# Sequence edits in a nanobody designed against LolD

The target is the lipoprotein-releasing system ATP-binding protein LolD, from Chloroflexota.

Target sequence: MAELLVQIEDVSKEYIAGAVRVIALQEISLTVERGEFLAIVGPSGSGKTTLLNLIGALDRPTRGRVVVDGIDLGALRGDRLADFRRERIGFVFQLFHLVPDLTALENVMLPLIPYRRQLKFNLEQRARALLEAVGLGNRMRHLPGQLSGGEQQRVAIARALIGNPRLLLADEPTGNLDSQTGKEIVELLRRLNREQGLTVIVTTHNPEIVAWSDRVVRLRDGRIVTA

Starting nanobody, numbered sequentially and not by an antibody scheme: EVQLVESGGGLVQPGGSLTLSCAASGFDFSSSPMAWYRQAPGKKRELVAGINSQGDAFYMDSVKGRFTISRDNAKNSVYLQMNSLRAEDTAVYYCATALPVDDDSGDDDDYEILWGQGTLVTVSS

All structures and outcomes here are computed predictions, not laboratory measurements.

Round 1. Q: The starting nanobody is our parent sequence, the one to beat. What happens with I51M/Y111M, in CDR2 and CDR3? A: The pair brings a large predicted loss. In the parent sequence, Ile51 only grazes the target's Trp212, while Tyr111 lies against its His205, Pro207 and Val210. With both methionines, the nanobody cannot be placed reliably on LolD. Trading a broad ring for a flexible chain may be the cause, but either edit could be responsible.

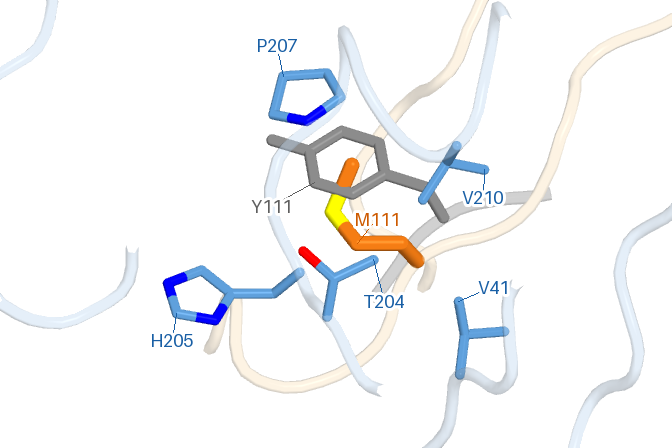
Y111M is shown near the target's His205, Pro207 and Val210, with the old side chain gray, the new one orange and target residues blue. In every panel, a dashed line is a polar contact in that particular model; the description keeps to bonds found in a majority of the models.

Round 2. Q: What does an aromatic ring do in CDR2, with N52F? A: It is predicted to be harmless, with no clear benefit. The binder's Asn52 rests against the target's Glu208 and Trp212, and phenylalanine keeps both neighbours while reaching Lys183. The binder's Tyr37 and Leu47 pick up contacts too. There seems to be room for a ring, but the added contacts bring no advantage, so the parent sequence stays.

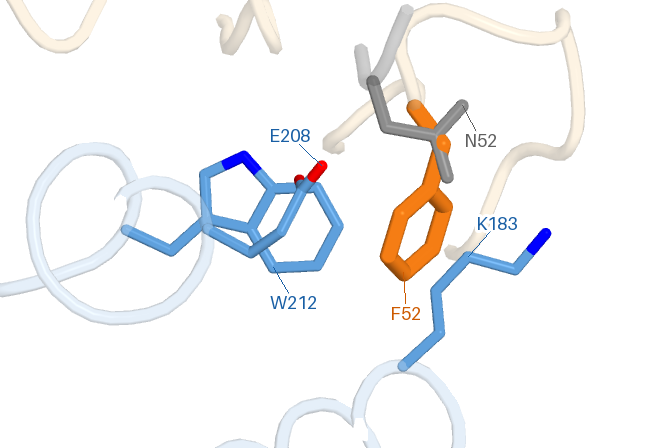
N52F is shown with the target's Lys183, Glu208 and Trp212.

Round 3. Q: CDR3 is rich in aspartates. What if D109T replaces one of them? A: The modelled interface improves, and the edit is carried forward. The backbone of Asp109 forms a hydrogen bond with the target's His205, whereas Thr109 hardly meets that residue. In the framework, however, Tyr37 now leans on the target's Trp212, Leu47 meets its Arg190, and Glu46 forms a salt bridge with its Arg194. Perhaps the altered loop lets the whole nanobody settle differently, since the local contacts alone do not explain the gain.

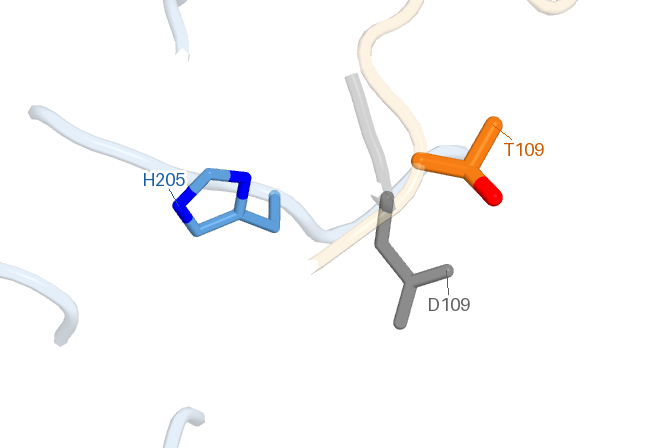
D109T is shown beside the target's His205.

Round 4. Q: How does the same substitution fare nearby, as D107T? A: This variant is a poorer predicted binder and is set aside. Asp107 touches the target's Ser44 in the starting design, but has no lasting contact in the current parent sequence, and threonine has none either. The framework's Asp61 loses its contact with the target's Glu195. These changes offer no clear explanation, though an effect on loop shape is possible.

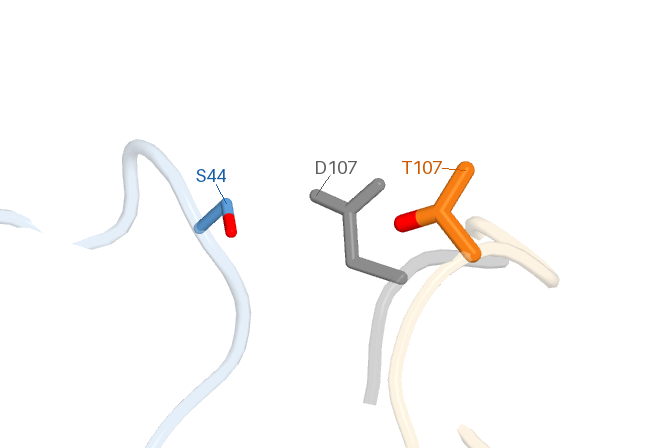
D107T is shown with the target's Ser44.

Round 5. Q: Suppose F58K puts a positive charge into CDR2. What follows? A: The edit is predicted to be very harmful, so Phe58 stays. Its ring sits against the target's Glu187, Arg190 and Trp212, and the lysine variant has no dependable modelled position on LolD. Lysine could in principle pair with the glutamate, but it would also approach the arginine and give the tryptophan less nonpolar cover. Those costs probably dominate.

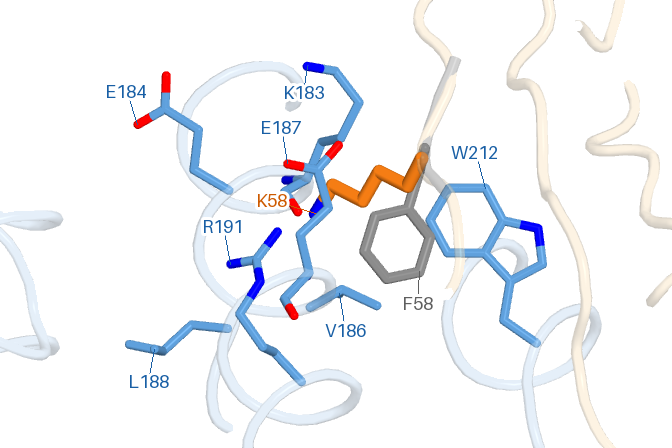
F58K, laid onto the earlier design's pose, is shown near the target's Lys183, Glu187 and Trp212.

Round 6. Q: What about a larger side chain at CDR2 position 51, with I51Y? A: The result is a large predicted loss, and the edit is dropped. Although Ile51 makes only glancing contact with the target's Trp212, tyrosine leaves the complex without a convincing arrangement. This position usually points into a nanobody's own core, so isoleucine may support the shape of CDR2. It also warns us against blaming round 1 on Y111M alone.

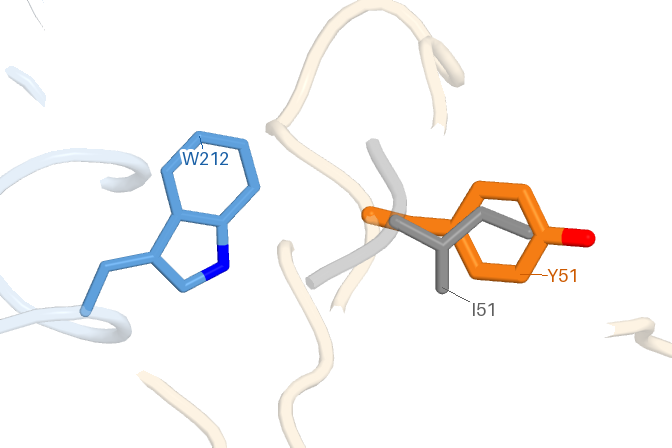
I51Y, laid onto the earlier design's pose, is shown with the target's Trp212.

Round 7. Q: I113K exchanges a hydrophobic CDR3 residue for a charged one. How does the design respond? A: It is a better predicted binder and becomes the parent sequence. Ile113 touches the target's Val210 and Val216. Lysine still touches Val216, adds Ala211, and forms hydrogen bonds to the backbone of Val210, Ala211 and Ser213. Backbone carbonyls are often exposed where a helix ends, as the target's does here. Lysine plausibly suits the spot because its amino group can satisfy them while its carbon chain preserves nonpolar contact.

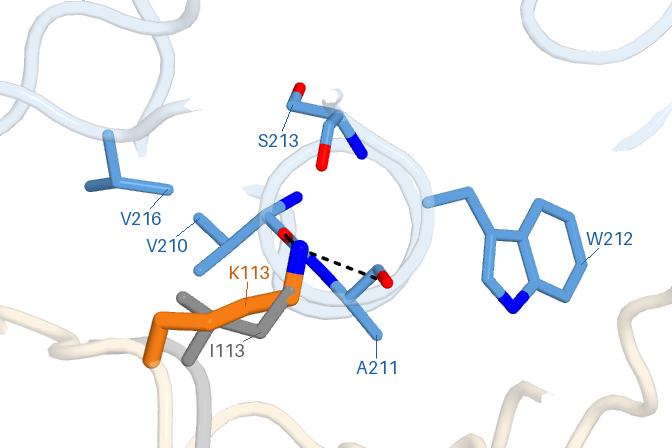
I113K is shown with the target's Val210, Ala211, Ser213 and Val216.

Round 8. Q: Turning to CDR1, what does P33M do? A: The modelled interface deteriorates sharply, and proline is retained. The binder's Pro33 nestles against Pro207, Glu208 and Ala211 on a target helix. With methionine, no trustworthy complex emerges. A compact, rigid ring probably fits this close approach better than a long side chain does, and it may also steady the loop.

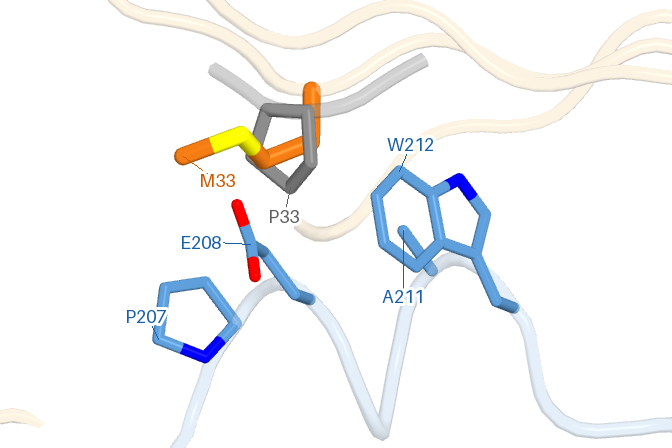
P33M is shown with the target's Pro207, Glu208, Ala211 and Trp212.

Round 9. Q: What comes of editing CDR2 in two places, with Q54E/F58L? A: Together they give a predicted gain, and both enter the parent sequence. Gln54 has no consistent partner, and Glu54 merely brushes the target's Ser179. At this stage Phe58 contacts only the target's Trp212, while Leu58 meets both Trp212 and Glu187. Unlike lysine, leucine keeps the position hydrophobic, which may be why it is accommodated. Neither edit is tested alone, so neither can take the credit.

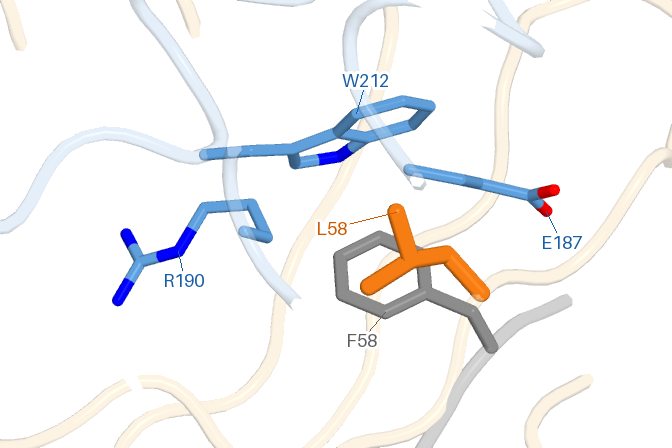
F58L is shown with the target's Glu187, Arg190 and Trp212.

Round 10. Q: P33R/Y111W enlarges side chains in CDR1 and CDR3. What is the effect? A: The variant is a much poorer predicted binder and is not kept. Arg33 holds on to the target's Pro207 and Glu208 but loses Ala211. Trp111 still covers the target's Pro207 and Val210, and forms a hydrogen bond to the backbone of His205 in place of tyrosine's packing there. The binder's Asn52 also parts from the target's Trp212, and Ala98 from Pro207. Extra bulk may disturb the fit along the helix, though we cannot separate the edits.

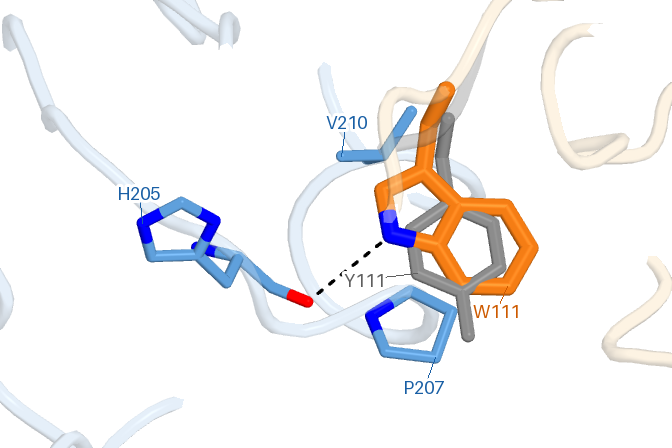
Y111W is shown with the target's His205, Pro207 and Val210.

Round 11. Q: And if CDR3 position 111 changes by itself, with Y111R? A: A large predicted loss follows, so tyrosine stays. Where Tyr111 spans the target's His205, Pro207 and Val210, arginine retains only Val210. New contacts from the binder's Asp107 to Pro43 and Thr109 to His205 do not compensate. This edit isolates the position, and suggests that the largely nonpolar patch prefers tyrosine's flat ring to a flexible, charged chain.

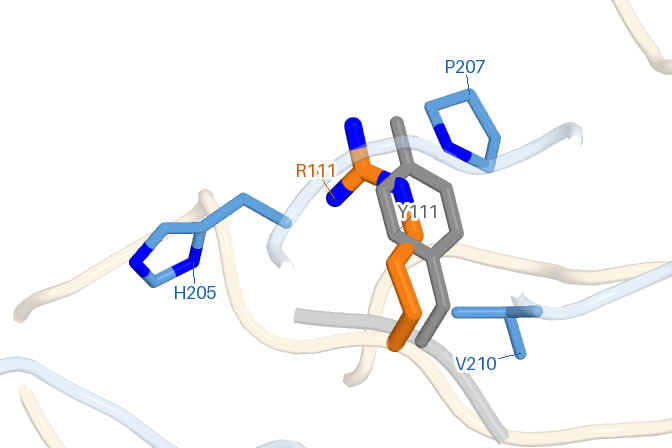
Y111R is shown with the target's His205, Pro207 and Val210.

Round 12. Q: What happens when S105L adds a hydrophobic side chain to CDR3? A: The prediction is essentially unchanged, and the parent sequence stands. Ser105 just skims the target's Pro43, and leucine finds no regular partner. The position appears to lie at the margin of the interface, where added nonpolar surface has little to rest on.

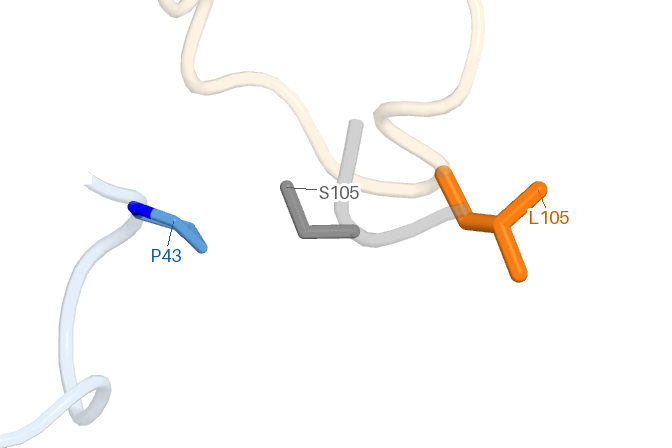
S105L is shown with the target's Pro43.

Round 13. Q: How does D108S, which removes another CDR3 charge, turn out? A: It is predicted to be neutral and is not adopted. Asp108 forms a hydrogen bond with the target's Ser44, while serine makes only faint contact with Pro43 and Ser44. That bond seems to contribute little, perhaps because water can readily take its place.

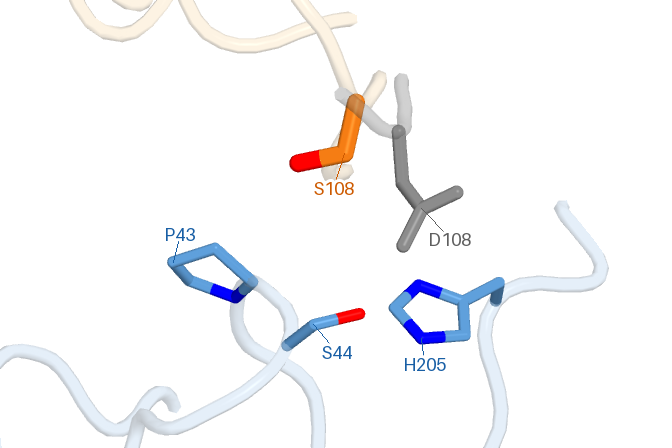
D108S is shown with the target's Pro43, Ser44 and His205.

Round 14. Q: In the same loop, what does D110F do by swapping an acid for a ring? A: The modelled interface is about as good as before, and Asp110 remains. Aspartate lies against the target's Val41 and Gly42 and forms a hydrogen bond to the Gly42 backbone. Phenylalanine gives up that bond but extends its reach to Pro43 and Arg218. Meanwhile, the binder's Glu112 gains packing against Arg218, and Lys113 loses its bond to the target's Ala211. The gains and losses may simply cancel.

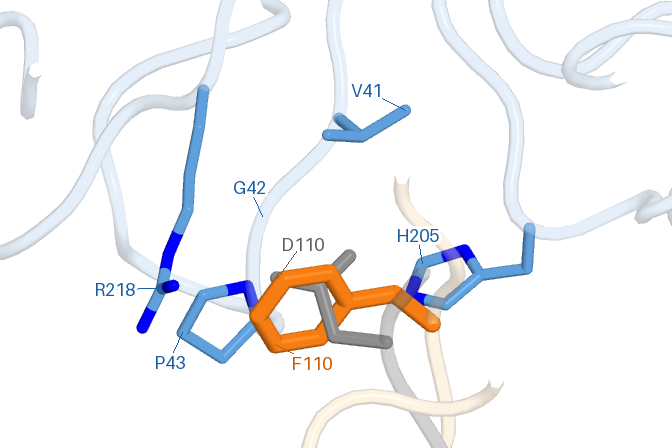
D110F is shown with the target's Val41, Gly42, Pro43 and Arg218.

Round 15. Q: What should we expect from A98W, near the start of CDR3? A: This edit is predicted to be very harmful and is discarded. Ala98 fits against the target's Pro207, Val210 and Ala211, and the tryptophan variant cannot be docked with any certainty. If a methyl group already reaches the helix, there is probably no space for an indole ring.

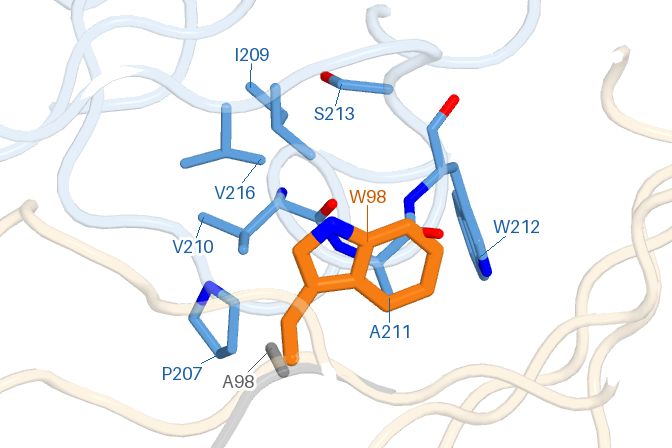
A98W, laid onto the earlier design's pose, is shown near the target's Pro207, Val210 and Ala211.

Round 16. Q: Back in CDR2, how does histidine compare with leucine in L58H? A: The modelled interface deteriorates greatly, so leucine is kept. Both residues touch the target's Glu187 and Trp212. The variant even adds salt bridges from the binder's Asp56 and Asp104 to the target's Lys183 and Arg220, respectively, so the contacts do not account for the loss. Still, phenylalanine and leucine are accommodated here while lysine and histidine are not, which suggests a need for nonpolar surface beside Trp212.

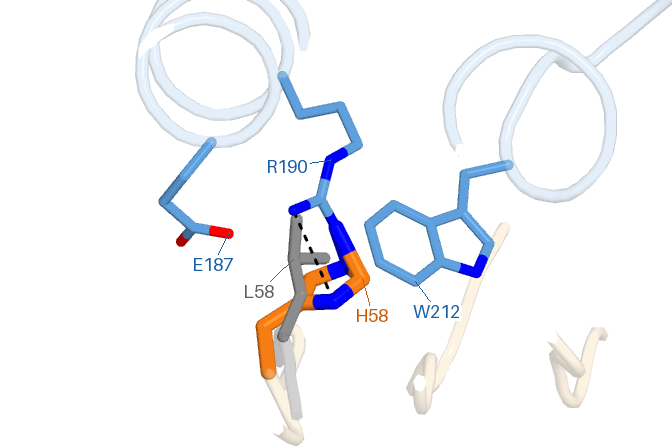
L58H is shown with the target's Glu187, Arg190 and Trp212.

The best design overall carries Q54E/F58L/D109T/I113K. It is a far better predicted binder than the start, and its interface is modelled with confidence.

Final sequence: EVQLVESGGGLVQPGGSLTLSCAASGFDFSSSPMAWYRQAPGKKRELVAGINSEGDALYMDSVKGRFTISRDNAKNSVYLQMNSLRAEDTAVYYCATALPVDDDSGDDTDYEKLWGQGTLVTVSS

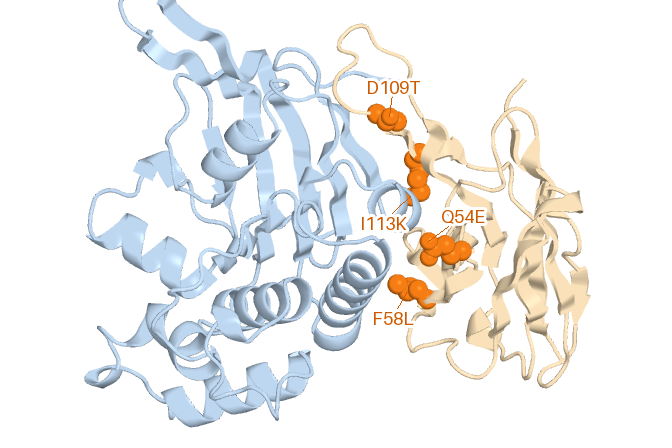
The whole final complex is shown with the target pale blue, the binder pale orange and the side chains of Q54E/F58L/D109T/I113K as orange spheres.

What, then, does LolD want from a binder? The predictions favor a close fit to its surface from His205 to Val216. Against the target's Pro207 and Ala211, they favor compact binder residues, proline at 33 and alanine at 98. Alongside, Tyr111 supplies a ring across His205, Pro207 and Val210, and Lys113 donates hydrogen bonds to the target's backbone at the helix end. The target's Trp212 is best served by a hydrophobic residue at binder position 58, with Ile51 retained nearby, probably for structural support. The binder's Met34, Tyr37 and Leu47 also contact that tryptophan, though no edit tests them.

The predictions disfavor bulk at binder positions 33 and 98, tyrosine at 51, polar or charged residues at 58, and arginine at 111. They are indifferent to the edits tried at 52, 105, 108 and 110, even where contacts are added. In the acidic stretch of CDR3, they favor threonine at 109 but aspartate at 107, which argues against stripping its charges wholesale.